A minibinder against a Micrococcales peptidase M15B domain-containing protein

Target sequence: MAPEPTPEPVNPSPEPVEVAPAPEPTPANPFPPYPGCDGVVTEPGTNGRVPASELCDIWQDPFHVRADAAVRLEPLNDAYEKTFGEPLCLTGGYRSYEEQVRLKSQKPTLAATPGRSNHGWGLAVDICDYSYAGERWDWLKEHGPEFGWDNPPWARRGGEGPYEPWHWEYTEAVDALRAQGLE

Starting binder sequence: NDDELFNYFLIRFYELLRQGASYEEFEALYNEMAEALPDVMAEIKKNQSPEQFIDFMKDGDAH

The two are predicted to dock like this:
């Protein structure tokens, strides 16, 4: 038996604020869902095998990223477009396991081992060449982290990996995978 | 300073990309960069050969 079937009343009128401890707001999410993307990840799959339902389209076909990454990336692109008059240009997004296998065969010394690229989690994009330096790069480095996106430390000048200014990741989620031993 | 000069060279690589420049032109620019910024380029070479650096800058994706 369900003893409490009644939901809390909702009141849209201009009444006084809800009593009590004004909900100490969790910080408002500045990255709300958008049409076709709820920003929620429930079953992320495995590297290169992310369910299509967990990936969202972004502003440039045919690229997708994981839903939580997408709701951060779209506002970054909006801000970039307001600044430069055009959207951020991409050359890569989510890569399936099979796509990573093909990339590895085409670029055996350059491409990550299949299953080891953060593109396989839907948490990475590659940006176009004219954003690797200059004003667009400076802007991205300054503002990208405000949206949770960054060029990871390994990919920077002096980092532990190859210099890859095009490679950008949704940092929070990549860090979570690393803490689980999956990155 | 080295950071400003490095950025200047990256902008020049970007211009070569836009022009559809030959590998020889990229190689010449790389050599000029290595001569101007020997310590910086020695650091990069620890993880990326000159050939890999040029190929990455031309093609853009690997990881």
């Amino acid at each position: 038996m369900a003893p409490e079937p009644t939901p809390e009343p909702v009141n849209p009128s201009p009444e006084p604020v809800e009593v009590a401890p004004a909900p100490e707001p969790t910080p408002a999410n500045p990255f709300p869902p958008y049409p076709g993307c709820d920003g929620v990840v429930t079953e992320p799959g495995t590297n290169g095998r992310v369910p299509a339902s967990e990936l969202c389209d972004i502003w440039q076909d045919p690229f997708h990223v994981r839903a939580d990454a997408a709701v951060r990336l779209e506002p970054l692109n909006d801000a970039y477009e307001k600044t430069f008059g055009e959207p951020l240009c991409l050359t890569g997004g989510y890569r399936s396991y099979e796509e990573q296998v093909r990339l590895k065969s085409q670029k055996p010394t350059l491409a990550a081992t299949p299953g080891r690229s953060n593109h396989g989690w839907g948490l990475a994009v590659d940006i176009c060449d004219y954003s690797y330096a200059g004003e667009r790069w400076d802007w991205l480095k300054e503002h990208g982290p405000e949206f949770g996106w960054d060029n990871p430390p390994w990919a920077r000048r002096g980092g532990e990996g190859p210099y890859e200014p095009w490679h950008w990741e949704y940092t929070e989620a990549v860090d979570a995978l690393r803490a689980q031993g999956l990155e | 300073n080295d950071d400003e000069l490095f950025n200047y060279f990256l902008i020049r690589f970007y211009e070569l990309l836009r022009q559809g420049a030959s590998y020889e032109e990229f190689e010449a620019l790389y050599n000029e960069m290595a001569e101007a910024l020997p310590d910086v380029m020695a650091e990069i070479k620890k993880n990326q050969s000159p050939e890999q650096f040029i190929d990455f800058m031309k093609d853009g994706d690997a990881h």

The target was a peptidase M15B domain-containing protein from Micrococcales, and the binder was a helical chain of 63 residues. Every residue numbered above 63 here belongs to the target. The binder's first helix lay across target Asp129, Tyr130, Ala133, Arg157 and Tyr163, and its third helix met the glycine-rich loop following Arg157. Its fourth helix reached target Leu110, Tyr163 and Trp166, while its tail entered a polar region around Arg95, Asp126 and Glu164.

All structures and binding outcomes here are predictions, with no experimental measurements behind them. Each trial mutated the template, meaning the best design up to that point.

Trial 1. The binder was altered by mutating Asp59 to Tyr, and its predicted grip stayed about as it was. Either residue, on the fourth helix, only grazed target Lys107, which suggested that this side chain contributed little. The template was retained.

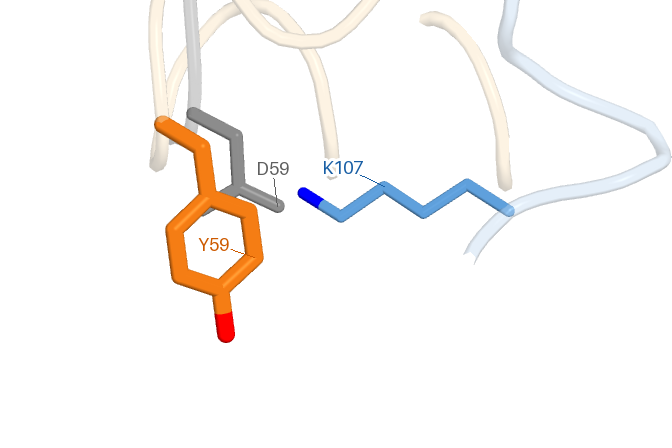
Asp59 to Tyr beside target Lys107, with the old side chain in gray, the new one in orange and target residues in blue. In every panel, a dashed line is a polar contact in that particular model; the text counts only contacts that most of the models share.

Trial 2. Against the template, the Phe53 to Trp variant roughly tied on predicted affinity. Both rings rested against target Tyr163, so this fourth-helix position seemed to accept a larger aromatic group without profiting from it. Phe53 was kept.

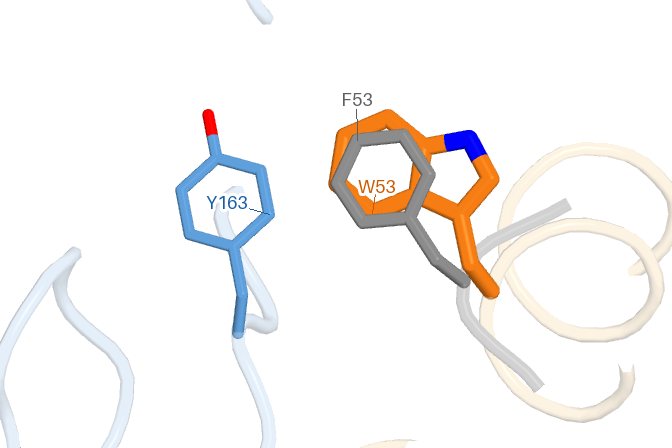
Phe53 to Trp beside target Tyr163.

Trial 3. Ile44 to Val with Phe53 to Tyr appeared detrimental to predicted binding. In the template, Ile44 on the third helix brushed target Arg157 and Phe53 lay against Tyr163. The variant could not be placed reliably on the target, so no contacts explained the loss. Neither mutation was kept.

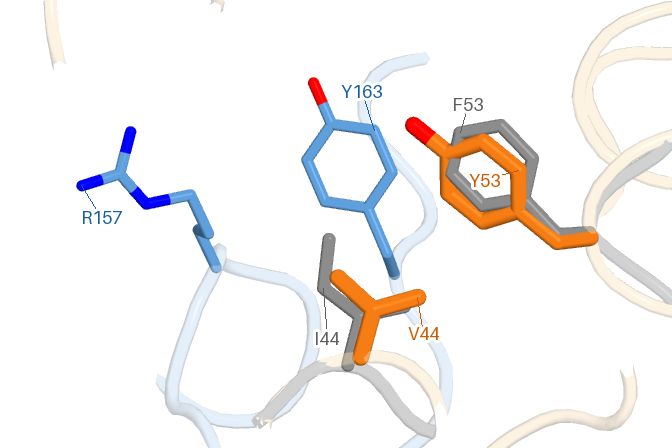
Ile44 to Val and Phe53 to Tyr, laid onto the template's pose, with target Arg157 and Tyr163.

Trial 4. With Phe56 to Tyr, the binder was predicted to grip about the same. Phe56, on the fourth helix, had contacted target Leu110, Pro162, Glu164 and Trp166. Tyrosine retained only Leu110 and Trp166 but added a hydrogen bond to the Leu110 backbone, apparently an even exchange. The template stood.

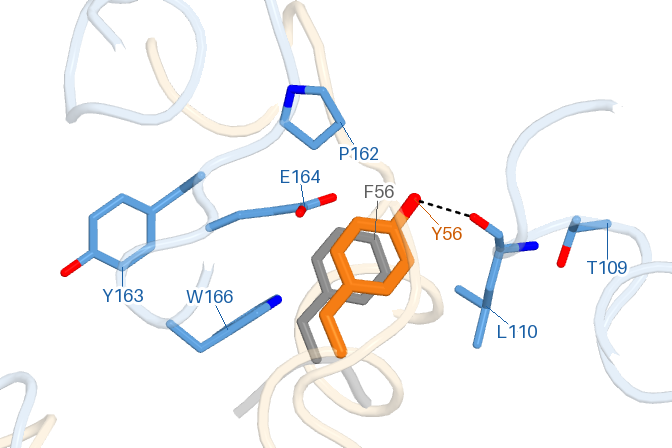
Phe56 to Tyr among target Leu110, Pro162, Glu164 and Trp166.

Trial 5. Benchmarked against the template, the variant with Ile11 to Arg and Ala62 to Lys ranked lower for predicted binding. Ile11 had lightly touched target Ala133, while Ala62 in the tail had met Leu110 and shared a backbone hydrogen bond with Ala112. Long cationic side chains may have fitted poorly, but no dependable pose emerged to show this. Both were discarded.

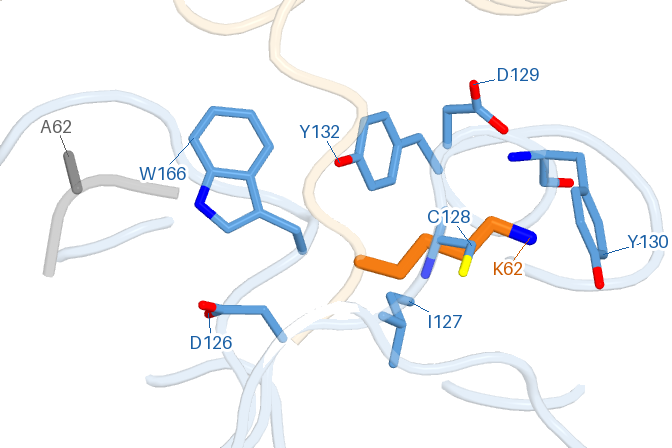
Ala62 to Lys, laid onto the template's pose, with target Asp126, Asp129, Tyr132 and Trp166.

Trial 6. The effect of Asp61 to Pro on predicted binding was positive. This tail aspartate had formed a salt bridge with target Arg95, but also sat near the like charge of Asp126. Proline gave up the bridge and settled against Asp126 and Trp166. Relief of repulsion may have helped, although trials 1, 2 and 4 had also lost both charge interactions without benefit, so the ring's fit or rigidity probably mattered too. This variant became the template.

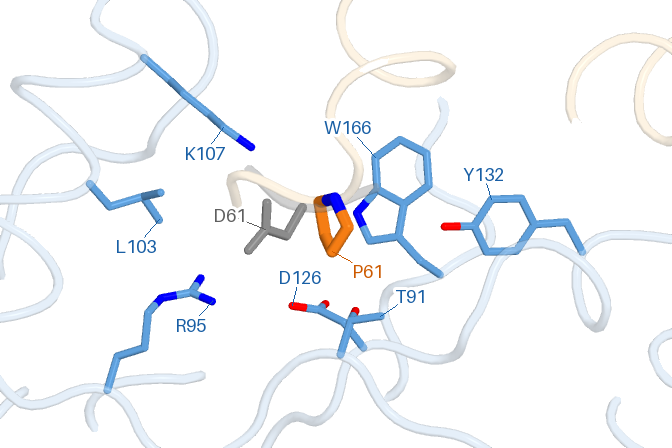
Asp61 to Pro among target Arg95, Lys107, Asp126 and Trp166.

Trial 7. The binder was altered by Tyr14 to Ile and Phe56 to Ser, and its predicted grip was greatly tightened. On the first helix, position 14 stayed against target Asp129 and exchanged Tyr130 for Tyr132. Ser56 retained Trp166 but let go of Leu110 and Glu164, while binder Asn47 gained a hydrogen bond to the Gly161 backbone. Smaller side chains may have let the helices seat better, though the credit could not be divided. Both mutations entered the template.

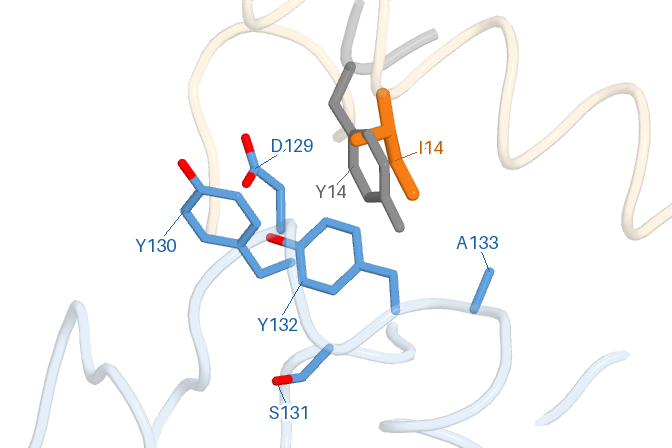
Tyr14 to Ile beside target Asp129, Tyr130 and Tyr132.

Trial 8. Against the template, the variant with Ile14 to Phe and Gln52 to Asp lost heavily on predicted affinity. Phe14 kept the same target partners, Asp129 and Tyr132, but a salt bridge that the template made between binder Arg18 and Asp129 disappeared. On the fourth helix, Gln52 had bonded to the Thr109 backbone, and Asp52 still bonded to that residue while touching Leu110. The bulkier ring may have disturbed the neighbouring bridge, but neither mutation was tested alone. The template was unchanged.

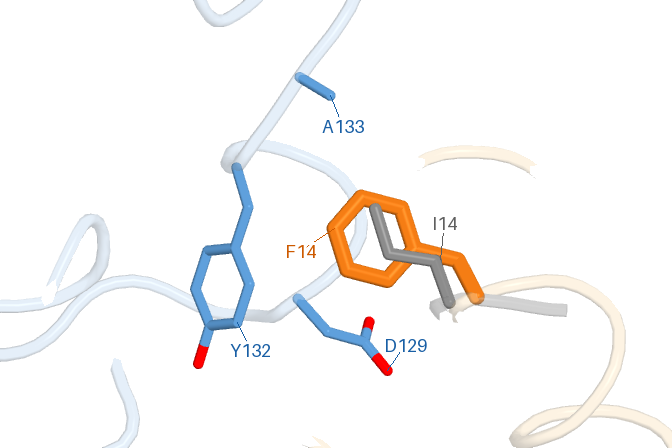
Ile14 to Phe beside target Asp129, Tyr132 and Ala133.

Trial 9. Asp3 to Val with Leu10 to Val appeared severely detrimental to predicted binding. On the first helix, Asp3 had paired with target Arg157, and Leu10 had reached Ala133 and Tyr163. Valine offers neither the charge of the former nor the length of the latter. That was a plausible cause, although the variant's position on the target was uncertain. The pair was rejected.

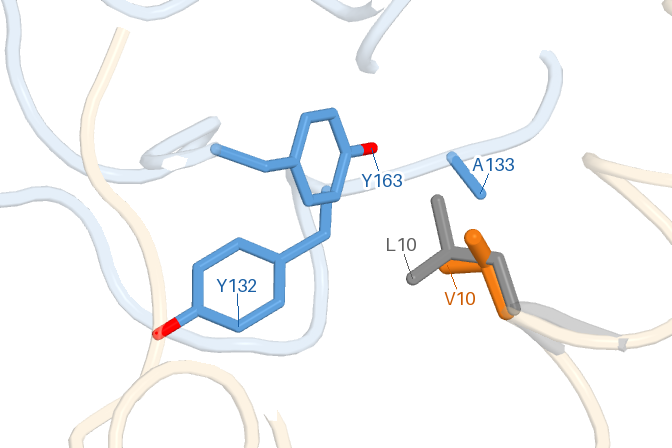
Leu10 to Val, laid onto the template's pose, with target Tyr132, Ala133 and Tyr163.

Trial 10. With Asp55 to Leu and His63 to Ser, the binder was predicted to grip better. Position 55 remained against target Leu110, now offering it a hydrocarbon in place of a carboxylate. The terminal serine kept histidine's backbone hydrogen bond to Arg95, added another to Ser117, and also bonded to Glu164 and His167. Binder Pro61 and Ala62 gained contacts with Lys107. Either the nonpolar match or the richer polar network could have been responsible, and both mutations were carried forward.

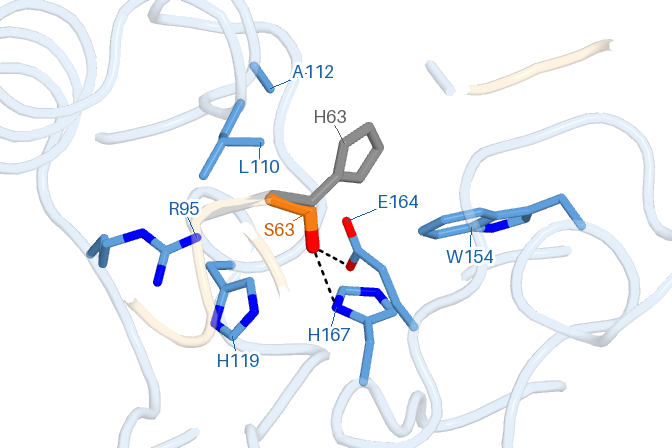
His63 to Ser among target Arg95, Trp154, Glu164 and His167.

Trial 11. Benchmarked against the template, the variant with Phe53 to Leu and Pro61 to Tyr ranked lower for predicted binding. Leu53 scarcely reached target Tyr163, against which phenylalanine had rested. Tyr61 left proline's seat on Asp126 and Trp166 for Leu103 and Lys107, though its backbone bonded to Trp166. Either loss of packing might have been costly, and the template stood.

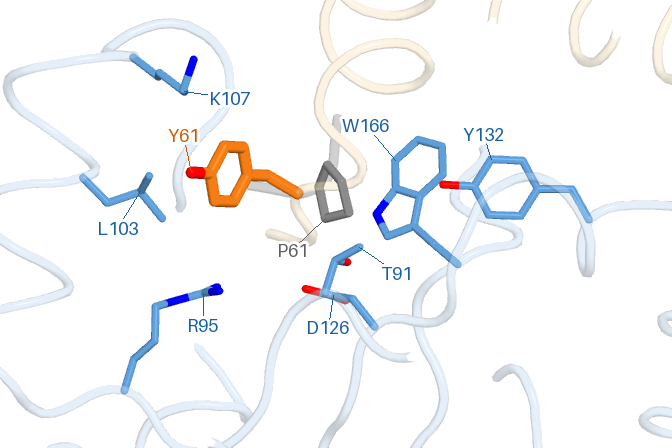
Pro61 to Tyr among target Leu103, Lys107, Asp126 and Trp166.

Trial 12. The effect of Phe6 to Tyr with Ile14 to Trp on predicted binding was strongly negative. Phe6 had lain against target Arg157 and Tyr163, and Ile14 against Asp129 and Tyr132. Both mutations added bulk to the first helix's binding face, but without a trustworthy model of the complex, crowding remained a conjecture. Neither was adopted.

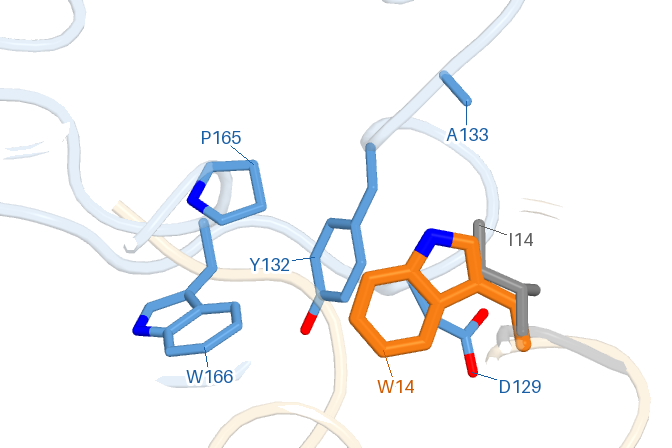
Ile14 to Trp, laid onto the template's pose, with target Asp129, Tyr132 and Trp166.

Trial 13. The binder was altered by Asn47 to Gln and Leu55 to Glu, and its predicted grip was loosened. Asn47 had bonded to the backbone of target Gly159 and Gly161, whereas the longer amide reached that of Arg156, Gly158 and Gly161. Glu55 stayed against Leu110 and bonded to Thr109, which lost its bond to binder Gln52. Returning a charge to the Leu110 surface may have outweighed the new hydrogen bonds, though glutamine could also have contributed. The template was retained.

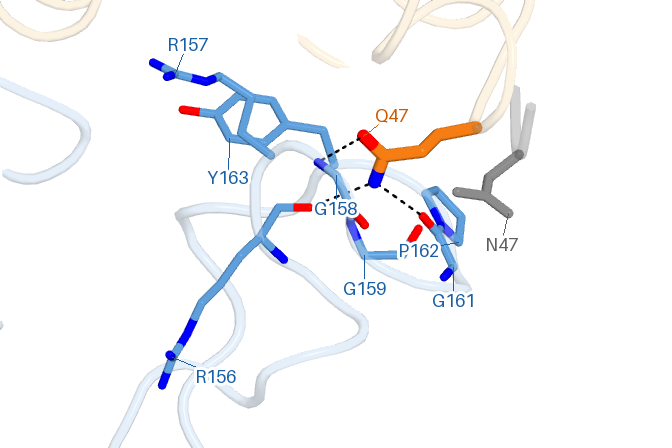
Asn47 to Gln beside target Arg156, Gly158, Gly159 and Gly161.

Trial 14. Against the template, the variant with Asp3 to Tyr and Arg18 to Tyr lost by a wide margin on predicted affinity. The salt bridges to target Arg157 and Asp129 both vanished. Tyr3 bonded instead to the Glu160 backbone, and Tyr18 lay against Tyr130, Tyr132 and Ala133. The binder shifted, carrying its Phe6 from Arg157 and Tyr163 over to Thr109, which suggested that one or both bridges had held the first helix in register. The variant was set aside.

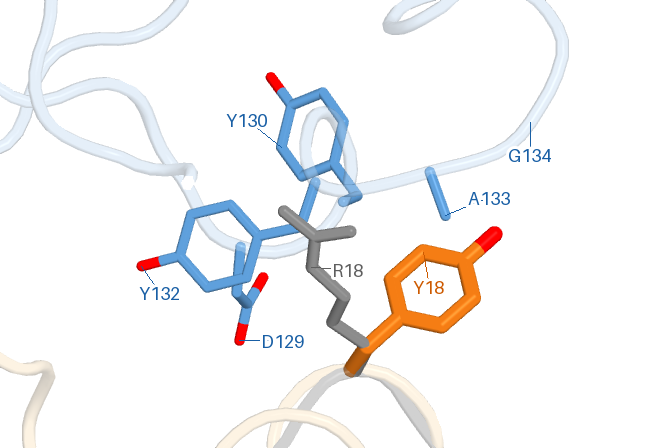
Arg18 to Tyr, with the template laid onto the variant's pose, beside target Asp129, Tyr130, Tyr132 and Ala133.

Trial 15. Phe6 to Tyr with Glu43 to Asp appeared highly detrimental to predicted binding. Tyr6 still met target Arg157 and Tyr163, and position 43 on the third helix lost only a glancing contact with Gly158. Elsewhere, binder Leu10 parted from Tyr163, Ile44 from Arg157, and Pro61 lost its bond to Lys107. The added hydroxyl may have unsettled nearby packing, but the contacts only partly explained so large a loss. Both mutations were dropped.

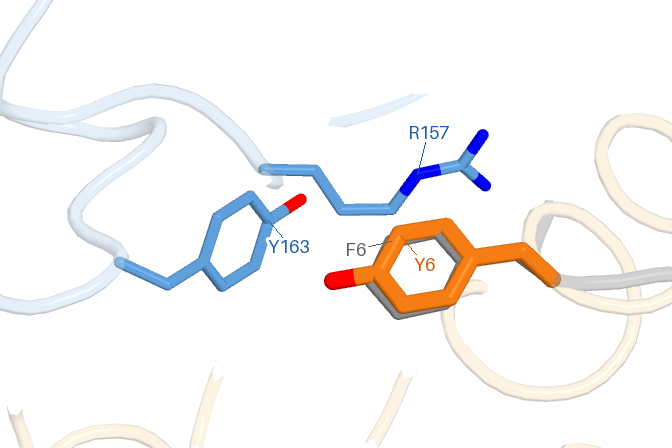
Phe6 to Tyr beside target Arg157 and Tyr163.

Trial 16. With Leu55 to Met, the binder was predicted to grip about as well as before. Both side chains covered target Leu110, and no other contact changed. Nonpolar character seemed to matter more here than exact shape. Leu55 remained.

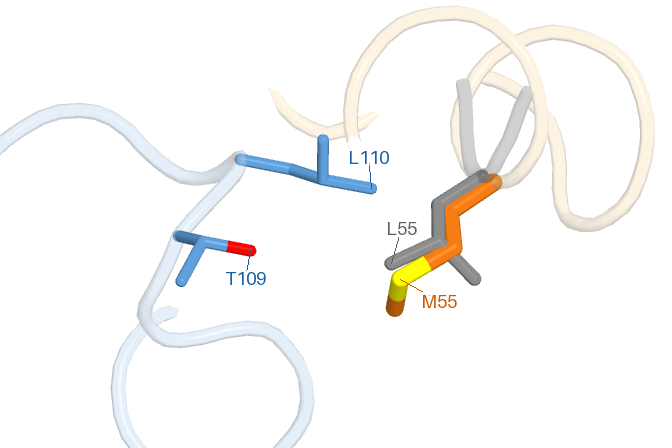
Leu55 to Met beside target Thr109 and Leu110.

Trial 17. Benchmarked against the template, the Asn47 to Tyr variant ranked about equally for predicted binding. Tyrosine stayed against target Glu160 and Gly161 but lost the hydrogen bonds to that loop's backbone. Those bonds were evidently dispensable, perhaps because the ring's broad surface compensated. Asn47 was kept.

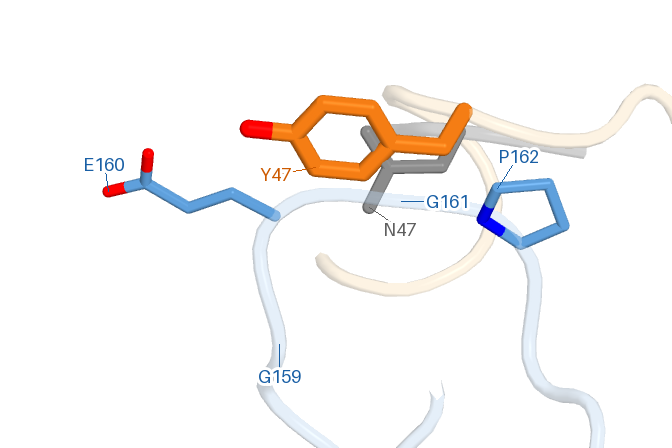
Asn47 to Tyr beside target Gly159, Glu160, Gly161 and Pro162.

Trial 18. The effect of Asn7 to Val with Arg18 to Phe on predicted binding was negative. Asn7 had no stable partner, and valine merely grazed target Ala133. Arg18 had formed a salt bridge with Asp129 and leaned on Tyr130, whereas phenylalanine only skimmed both. Binder Phe53 also lost Tyr163, and Ser63 its bond to His167. The missing bridge was a likely, though unisolated, cause. The template stood.

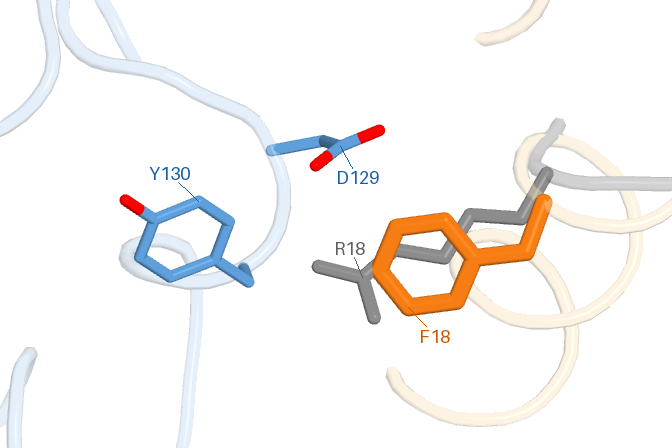
Arg18 to Phe beside target Asp129 and Tyr130.

The best design overall was that of trial 10, carrying Tyr14 to Ile, Asp55 to Leu, Phe56 to Ser, Asp61 to Pro and His63 to Ser. It ranked far above the start for predicted binding, and its interface was modelled with confidence.

Final binder sequence: NDDELFNYFLIRFIELLRQGASYEEFEALYNEMAEALPDVMAEIKKNQSPEQFILSMKDGPAS

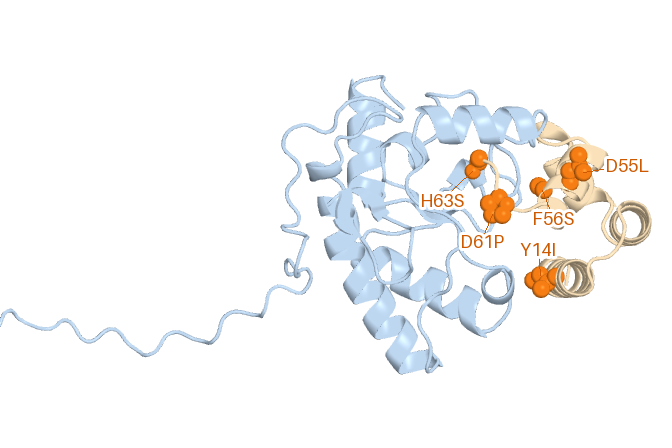
The whole final complex, with the target in pale blue, the binder in pale orange and side chains differing from the start as orange spheres.

Against this target, the predictions favored a first helix with a nonpolar centre and a complementary charge at each end. Binder Phe6, Leu10 and Ile14 covered the surface from target Tyr163 to Tyr132, flanked by Asp3 pairing with Arg157 and Arg18 with Asp129. Variants that removed either charge, shortened Leu10, put tyrosine at position 6 or returned an aromatic ring to position 14 all fared worse, although each carried a second mutation.

On the fourth helix, the predictions favored phenylalanine or tryptophan at position 53 against target Tyr163, and leucine or methionine at 55 against Leu110, where an acid seemed best avoided. A small serine at 56 served well in company with Ile14. In the tail, proline was preferred to aspartate at 61 beside target Asp126 and Trp166, the only gain traced to a single mutation, while serine at 63 suited the polar site around Glu164 and His167. Positions 47 and 59 tolerated tyrosine without predicted benefit.